# Reshaping a nanobody against the UPF0235 protein C882_4304

The nanobody covered a surface of the alphaproteobacterial UPF0235 protein C882_4304 formed by an N-terminal loop rich in alanine, proline and aspartate, neighbouring strands, and one face of a C-terminal helix.

Target sequence: MAAADPDIADAPPLEPCARGVRLFVRLTPKASRNALQGLAADADGGRVLKVAVTAVPENGKANQALVKLLAKVWKLPKSAVSITAGATDRRKTLLIESDDPQALADHLWERMRDHG

Starting nanobody: EVQLVESGGGLVQPGGSLRLSCAASGRSLILYLQAWYRQAPGKGRELVAGINSLGRTGYADSVKGRFTISRDNAKNTLYLQMNSLRPEDTAVYYCAAVFPRGGTKYTLSAENFDYWGQGTLVTVSS

Predicted complex (target, then binder):
């Protein structure tokens, strides 16, 4: 059977889970501006959302700026957004808490596609 | 809970066109990997075309240039536009969908799809 294009079979940069939505991000600190920069391929066939922040990486400042930026852009309570993996890594996993994970995942995906 | 219903099949002459639809219900498929498969009498199911959540598409070599997969997320509906039809395209056409799980390589192999429609028959004959 003909093989699919690798990009066609990859996962989006988010998935619903029991507590909300997991989001996969690659963070660039010390950028010229705070911005969502679209989607990029991850090494294992999935996608990540690229995000730039002006904050420096030291003392968790870039992580705080990331959470603040995503909460602002997507109009979410800041307390609903947390980093669950990769606190010292540019590749990060975030949890966005929600009582309706699939609806939130659909909504965020539509917003990501519009900015990318 | 996801239900898929195909429509648009029928009898068409060689060289003709048909547009198949696959209406989804139960939930939005915007994040899903979706595909069309077909099965001719006495044959196994074969991939026709796929489309992912980013809108990237892939086609079997036998249909490239003649078939176009697309979708309308607002209508939760997948389409297959089939042009320049040939007798070899005669088959029951099925739509399929799966939520691609992150971190795994997926292929457009039929065993990877969780949801299937009941099929719509396309007959290409003079």
């Amino acid at each position: 059977m003909a093989a699919a294009d690798p990009d066609i079979a990859d996962a989006p940069p988010l998935e619903p889970c029991a507590r909300g939505v997991r989001l996969f991000v690659r963070l660039t600190p010390k950028a010229s501006r705070n911005a969502l920069q679209g989607l990029a391929a991850d090494a294992d066939g999935g996608r990540v959302l690229k995000v730039a922040v002006t904050a420096v990486p030291e003392n968790g400042k870039a992580n705080q700026a990331l959470v603040k930026l995503l909460a602002k852009v997507w109009k979410l309570p800041k307390s609903a957004v947390s980093i669950t993996a990769g606190a010292t890594d540019r590749r990060k996993t975030l949890l966005i808490e929600s009582d309706d994970p699939q609806a939130l995942a659909d909504h965020l995906w539509e917003r990501m596609r519009d900015h990318g | 809970e996801v239900q898929l219903v195909e429509s648009g099949g029928g009898l068409v002459q060689p060289g003709g066109s048909l547009r198949l639809s696959c209406a989804a219900s139960g939930r939005s498929l915007i994040l899903y990997l979706q595909a069309w498969y077909r099965q001719a009498p006495g044959k196994g199911r074969e991939l026709v075309a796929g489309i992912n959540s980013l809108g990237r598409t892939g086609y079997a070599d036998s249909v490239k240039g003649r078939f176009t997969i697309s979708r309308d997320n607002a209508k939760n509906t997948l389409y297959l536009q089939m042009n320049s039809l040939r007798p070899e395209d005669t088959a029951v056409y099925y739509c399929a969908a799966v939520f691609p799980r992150g971190g795994t390589k997926y292929t457009l192999s039929a065993e990877n799809f969780d949801y299937w429609g009941q099929g719509t028959l396309v007959t290409v004959s003079s």

Numbering is sequential along each chain and follows no antibody scheme. At the start, the binder's CDR1 lay against the helix around target Trp109, CDR2 reached from that tryptophan to target Asp7 and Ile8, and CDR3 ran along the stretch from target Ile8 to Pro16.

All structures and changes in binding described here were predicted, and none was measured. Each design was made from the best design so far and compared with it.

## 1. S28N

Binder Ser28, in CDR1, only grazed Asp106 on the target helix. With asparagine there, the design came out behind in the prediction and was dropped. The variant could not be placed reliably on the target, so its contacts offer no explanation.

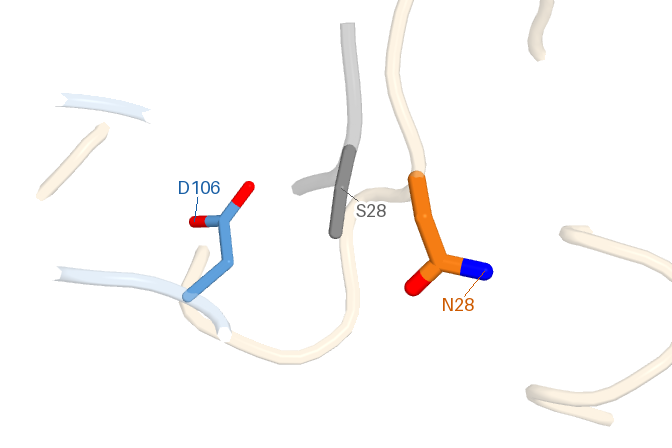
S28N is shown near target Asp106, with the old side chain gray, the new one orange and the target residue blue. The close-ups each come from a single predicted structure, whose polar contacts are dashed; the text counts only contacts that most of the models share.

## 2. A110P

Binder Ala110, in CDR3, made no consistent contact with the target. Proline was predicted to be tolerated, with no real gain, and was not kept. It also stayed off the target. Elsewhere, binder Ser53 lost its backbone hydrogen bond to target Trp109 and binder Tyr106 eased away from target Ala9, apparently at little cost.

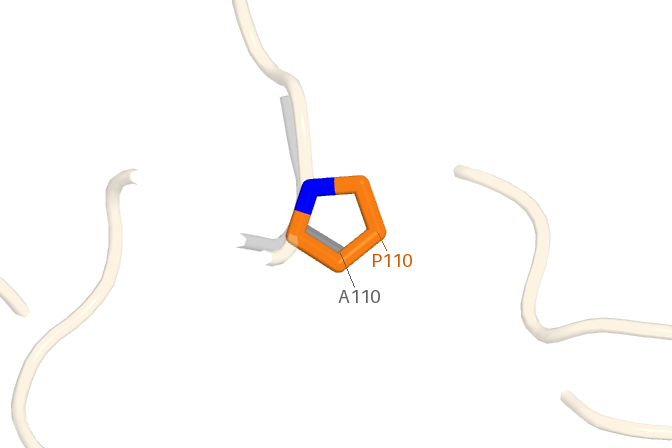
A110P is shown with no target residue near enough to draw.

## 3. I30Q and R101K

Binder Ile30, in CDR1, rested on target Asp106, Trp109 and Glu110, while Arg101 in CDR3 brushed target Ala11. The modelled interaction got stronger, and both substitutions were carried forward.

Gln30 stayed against Trp109 and hydrogen-bonded to target Glu110 and Arg113, whereas Lys101 remained peripheral. An amide, which both donates and accepts hydrogen bonds, probably suits this charged helix face better than a hydrocarbon, although neither substitution was tested alone.

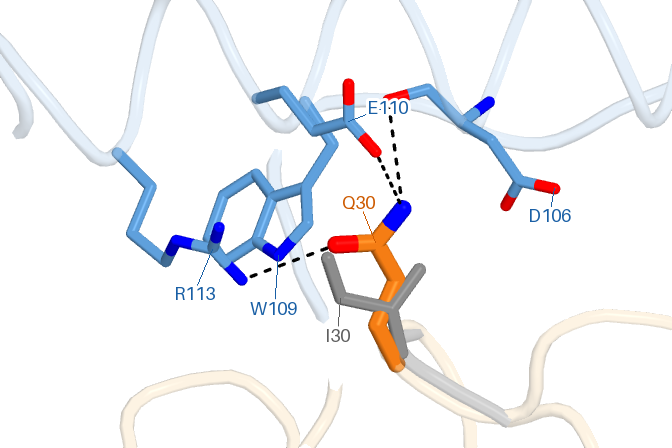
I30Q is shown with target Asp106, Trp109, Glu110 and Arg113.

## 4. T104V and Y106W

In the binder's CDR3, Thr104 lightly touched target Ala9, Ala11 and Asp44, and Tyr106 just reached Ala9. Predicted binding was essentially unchanged, and the pair was set aside. Trp106 settled against Ala9, while Val104 had no lasting contact. Covering an alanine methyl with a larger ring may simply offer little.

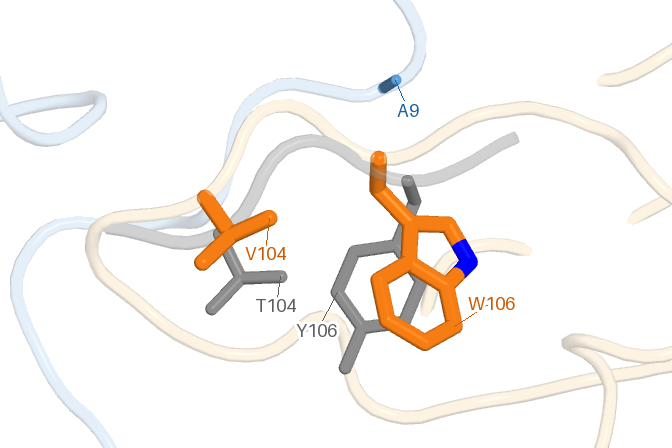
T104V and Y106W are shown beside target Ala9.

## 5. S53F

Binder Ser53, in CDR2, sat against target Trp109. Phenylalanine here was expected to enhance affinity greatly, and this became the best design so far.

The ring kept the Trp109 contact and also reached target Asp10, Ala11 and Pro12. Because the substitution came alone, the gain belongs to it. It likely fills a space between the target's loop and helix that serine was too small to occupy, burying nonpolar surface on both sides.

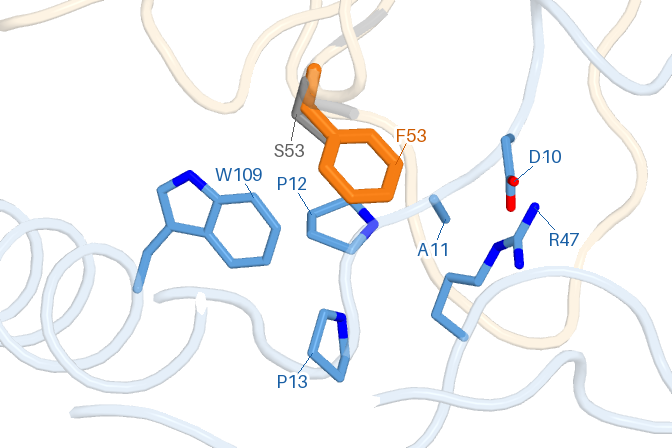
S53F is shown among target Asp10, Ala11, Pro12, Pro13, Arg47 and Trp109.

## 6. L54Y and F99N

Binder Leu54, in CDR2, leaned on target Trp109, and Phe99 in CDR3 covered target Pro12, Leu14, Glu15 and Pro16. The result was a far poorer predicted binder and was discarded.

Tyr54 added contacts with target Leu39 and Arg47, but Asn99 only skimmed Pro16. Replacing a broad ring with a short polar group over a largely nonpolar patch is the likelier cause, though the tyrosine may have contributed.

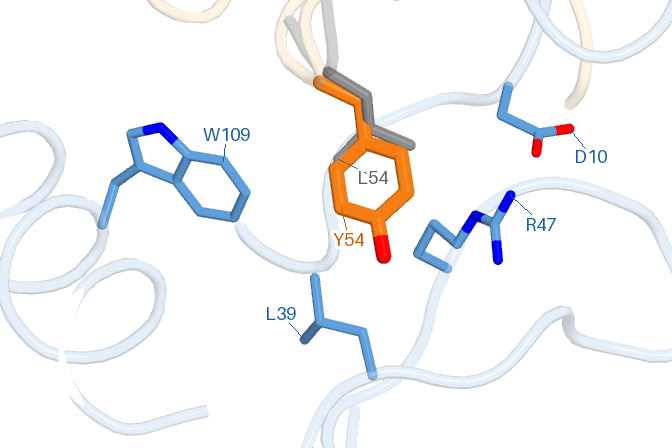
L54Y is shown with target Asp10, Leu39, Arg47 and Trp109.

## 7. S28R and Y32T

The binder's CDR1 residues Ser28 and Tyr32 made glancing contact with target Asp106 and Gln102, respectively. Together the substitutions weakened the modelled interaction, so neither was kept.

Arg28 lay against Asp106 and formed a salt bridge with target Glu110, but Thr32 was off the target, and binder Phe99 lost its packing against target Pro12, Glu15 and Pro16. Perhaps Tyr32 helps position Phe99, and the new ion pair could not compensate.

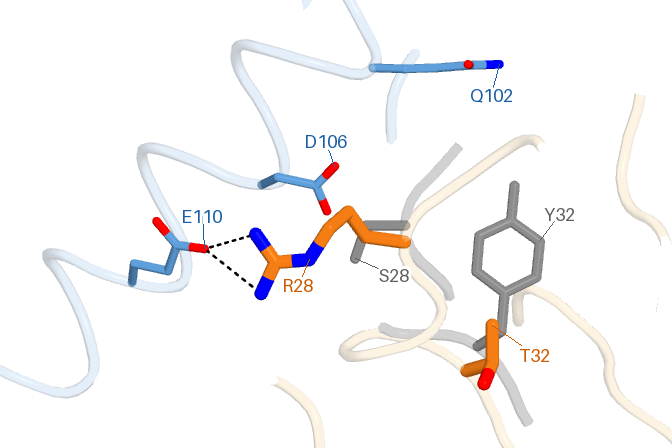
S28R and Y32T are shown with target Gln102, Asp106 and Glu110.

## 8. Q30E and F53I

Binder Gln30 hydrogen-bonded to target Asp106, Glu110 and Arg113 and touched Trp109, while binder Phe53 spanned target Asp10, Ala11, Pro12 and Trp109. The pair was predicted to be severely damaging and was dropped.

No dependable model of the complex emerged, so any explanation is tentative. Glutamate would bring negative charge close to Asp106 and Glu110, and isoleucine lacks the reach and flat face of phenylalanine.

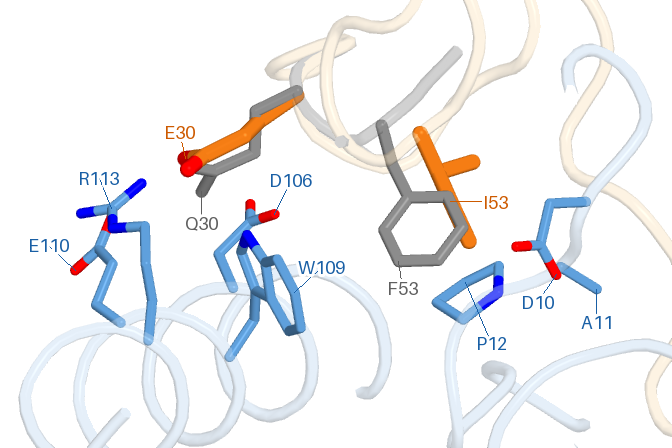
F53I and Q30E are overlaid on the earlier design's pose, with target Asp10, Ala11, Pro12, Asp106, Trp109, Glu110 and Arg113.

## 9. G50L and F99H

Binder Gly50, in CDR2, scarcely met target Ile8, and binder Phe99 lay across target Pro12, Leu14, Glu15 and Pro16. This design fell behind in the prediction and was not retained.

Leu50 reached Ile8, and His99 kept both prolines and hydrogen-bonded to the Leu14 backbone. However, binder Gln30 lost its bond to target Arg113, and binder Arg56 its salt bridge to target Asp7. Added bulk at 50 may have nudged the loops, or position 99 may prefer a less polar ring.

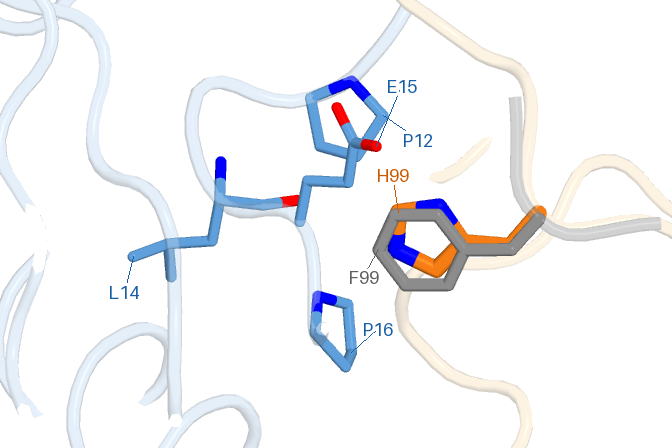
F99H is shown against target Pro12, Leu14, Glu15 and Pro16.

## 10. F53H and G58P

In the binder's CDR2, Phe53 contacted target Asp10, Ala11, Pro12 and Trp109, and Gly58 grazed target Ile8. The modelled interaction became much weaker, and both substitutions were discarded.

His53 had the same neighbours as phenylalanine and Pro58 rested on Ile8, so the contacts do not explain the loss. Burying a polar imidazole may be costly, or proline may strain the backbone where glycine sat.

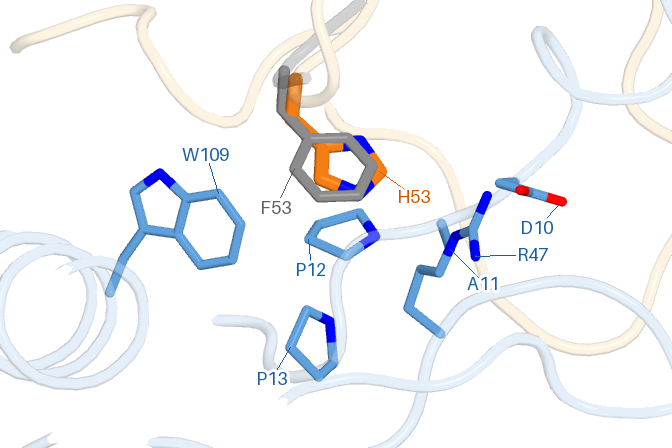
F53H is shown among target Asp10, Ala11, Pro12, Pro13, Arg47 and Trp109.

## 11. G50N and L54V

Binder Gly50 lay at the edge of target Ile8, and binder Leu54 against target Trp109. These substitutions were expected to reduce affinity sharply and were not kept.

The nanobody shifted on the target. Asn50 found no stable partner, Val54 left Trp109, and binder Asn52 lost both its packing against Ile8 and its hydrogen bond to that residue's backbone. A side chain at 50, a shorter branched one at 54, or both probably unseated CDR2.

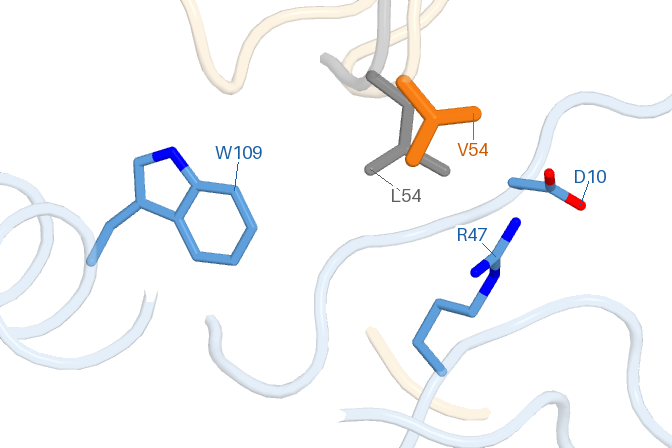
L54V is shown with target Asp10, Arg47 and Trp109.

## 12. Q30F and R56E

Binder Gln30 hydrogen-bonded to target Asp106, Glu110 and Arg113, while Arg56 in CDR2 paired with target Asp7 and sat near the like-charged target Arg47. The variant was a poorer predicted binder, leaving the best design so far in place.

Phe30 lay on the helix without those hydrogen bonds, much as isoleucine had. Glu56 gave up the salt bridge and approached another acid, target Asp10. Either change could account for the decline.

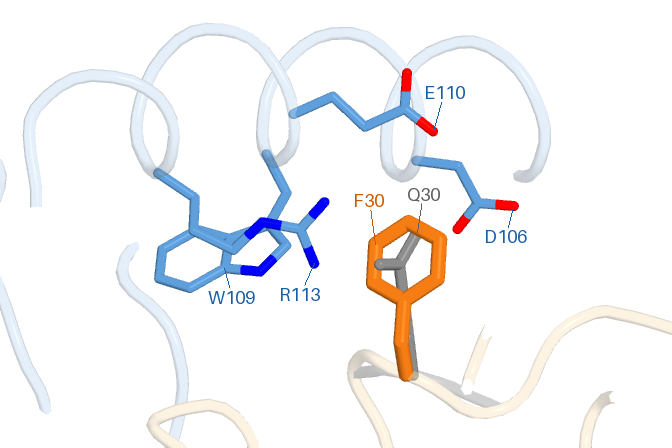
Q30F is shown with target Asp106, Trp109, Glu110 and Arg113.

## 13. P100L and G102R

In the binder's CDR3, Pro100 rested on target Ala11 and Pro12, and Gly102 only brushed Ala11. The design came out ahead in the prediction, and both substitutions were carried forward.

Leu100 lay along target Ala9, Asp10 and Ala11. Arg102 reached the target's strands, where it pressed against Phe24, formed a salt bridge with Asp42 and hydrogen-bonded to the Arg47 backbone. Binder Phe53 and Leu54 also gained contact with Arg47. Arginine's length and charge plausibly extended the interface, but its share cannot be separated from leucine's.

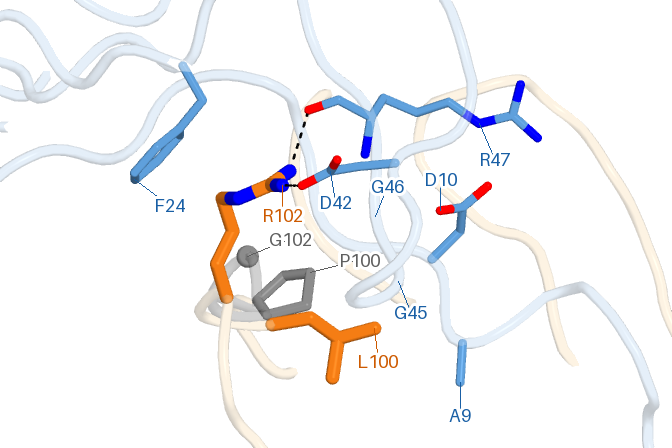
G102R and P100L are shown with target Ala9, Asp10, Phe24, Asp42, Gly45, Gly46 and Arg47.

## 14. L31F and L33Y

In the binder's CDR1, Leu31 nestled among target Pro12, Leu14, Ala105 and Trp109, and Leu33 touched target Ile8. The aromatic pair was predicted to be highly damaging and was dropped.

Phe31 kept the same partners, but Tyr33 lost Ile8. Nearby, binder Arg27 came away from target Gln102, and binder Gln30 from target Trp109 and Glu110. This suggests that one or both rings were too bulky and displaced CDR1.

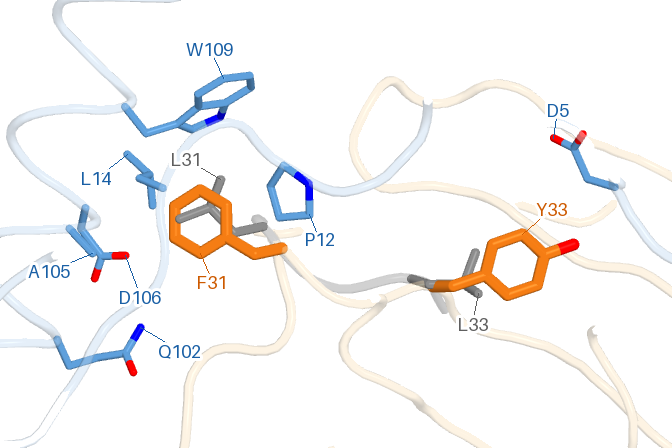
L31F and L33Y are shown with target Asp5, Pro12, Leu14, Gln102, Ala105, Asp106 and Trp109.

## 15. R56L

Binder Arg56 formed a salt bridge with target Asp7 while lying close to target Arg47. Leucine left the modelled interaction about as strong as before and was not adopted. It made only faint contact with target Ile8 and Arg47. Removing an attraction and a repulsion together may have roughly cancelled out.

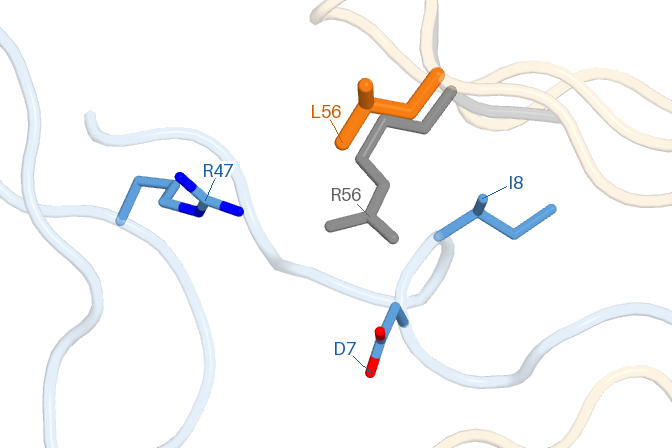
R56L is shown near target Asp7, Ile8 and Arg47.

## 16. L33V and G58R

Binder Leu33 sat against target Ile8, and binder Gly58 skimmed target Asp5 and Ile8. The prediction put this design level with the best design so far, and it was not kept.

Val33 largely withdrew from Ile8, while Arg58 lay against it and formed a salt bridge with Asp5. Binder Arg56 switched from target Asp7 to Asp10. The gains and losses may have balanced.

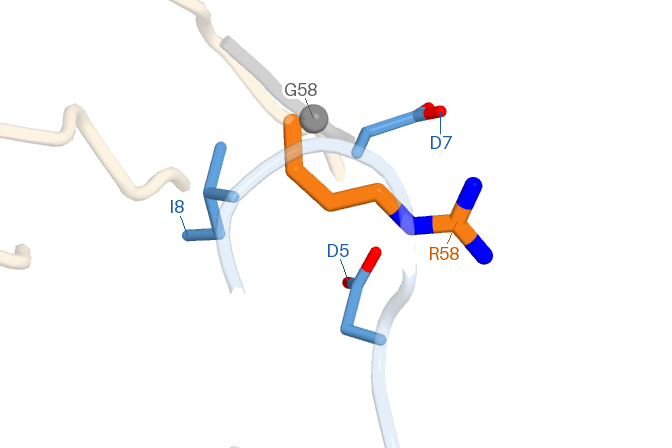
G58R is shown with target Asp5, Asp7 and Ile8.

## The final design and what the target wants

Design 13 was the best overall, carrying I30Q, S53F, P100L, R101K and G102R. It was a far better predicted binder than the starting nanobody, and its interface was modelled with confidence.

Final nanobody: EVQLVESGGGLVQPGGSLRLSCAASGRSLQLYLQAWYRQAPGKGRELVAGINFLGRTGYADSVKGRFTISRDNAKNTLYLQMNSLRPEDTAVYYCAAVFLKRGTKYTLSAENFDYWGQGTLVTVSS

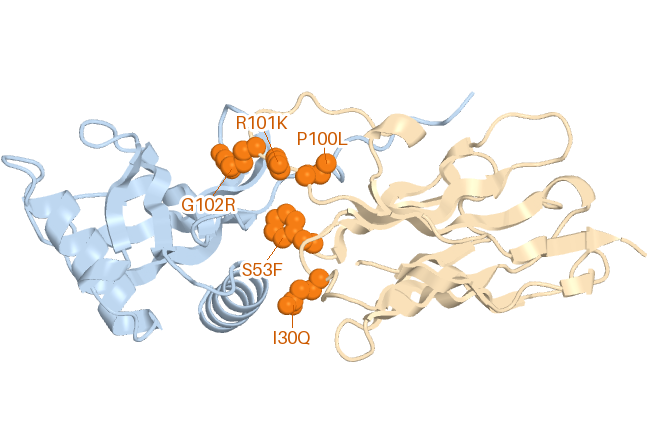
The whole final complex is shown with the target pale blue, the binder pale orange and the side chains that differ from the start as orange spheres.

The predictions favor a nonpolar centre around target Pro12 and Trp109, supplied by binder Leu31 and Phe53, with the clearest evidence for Phe53. Beside it they favor keeping binder Leu54, Phe99 over the target's prolines, and Asn52 against the backbone of target Ile8. At the edges they favor matched polar groups: a neutral amide at binder position 30 facing target Asp106, Glu110 and Arg113, and an arginine at 102 reaching target Phe24 and Asp42, accompanied by leucine at 100. Binder positions 56, 104, 106 and 110 each accepted a substitution without predicted benefit.

The warnings are less certain because most came from paired substitutions. On the binder, the predictions argue against polar or smaller residues at 53 and 99, acidic or hydrophobic ones at 30, larger rings at 31 and 33, and replacing Ser28 or Gly50. An added salt bridge or hydrogen bond brought no predicted advantage in designs that gave up established packing elsewhere.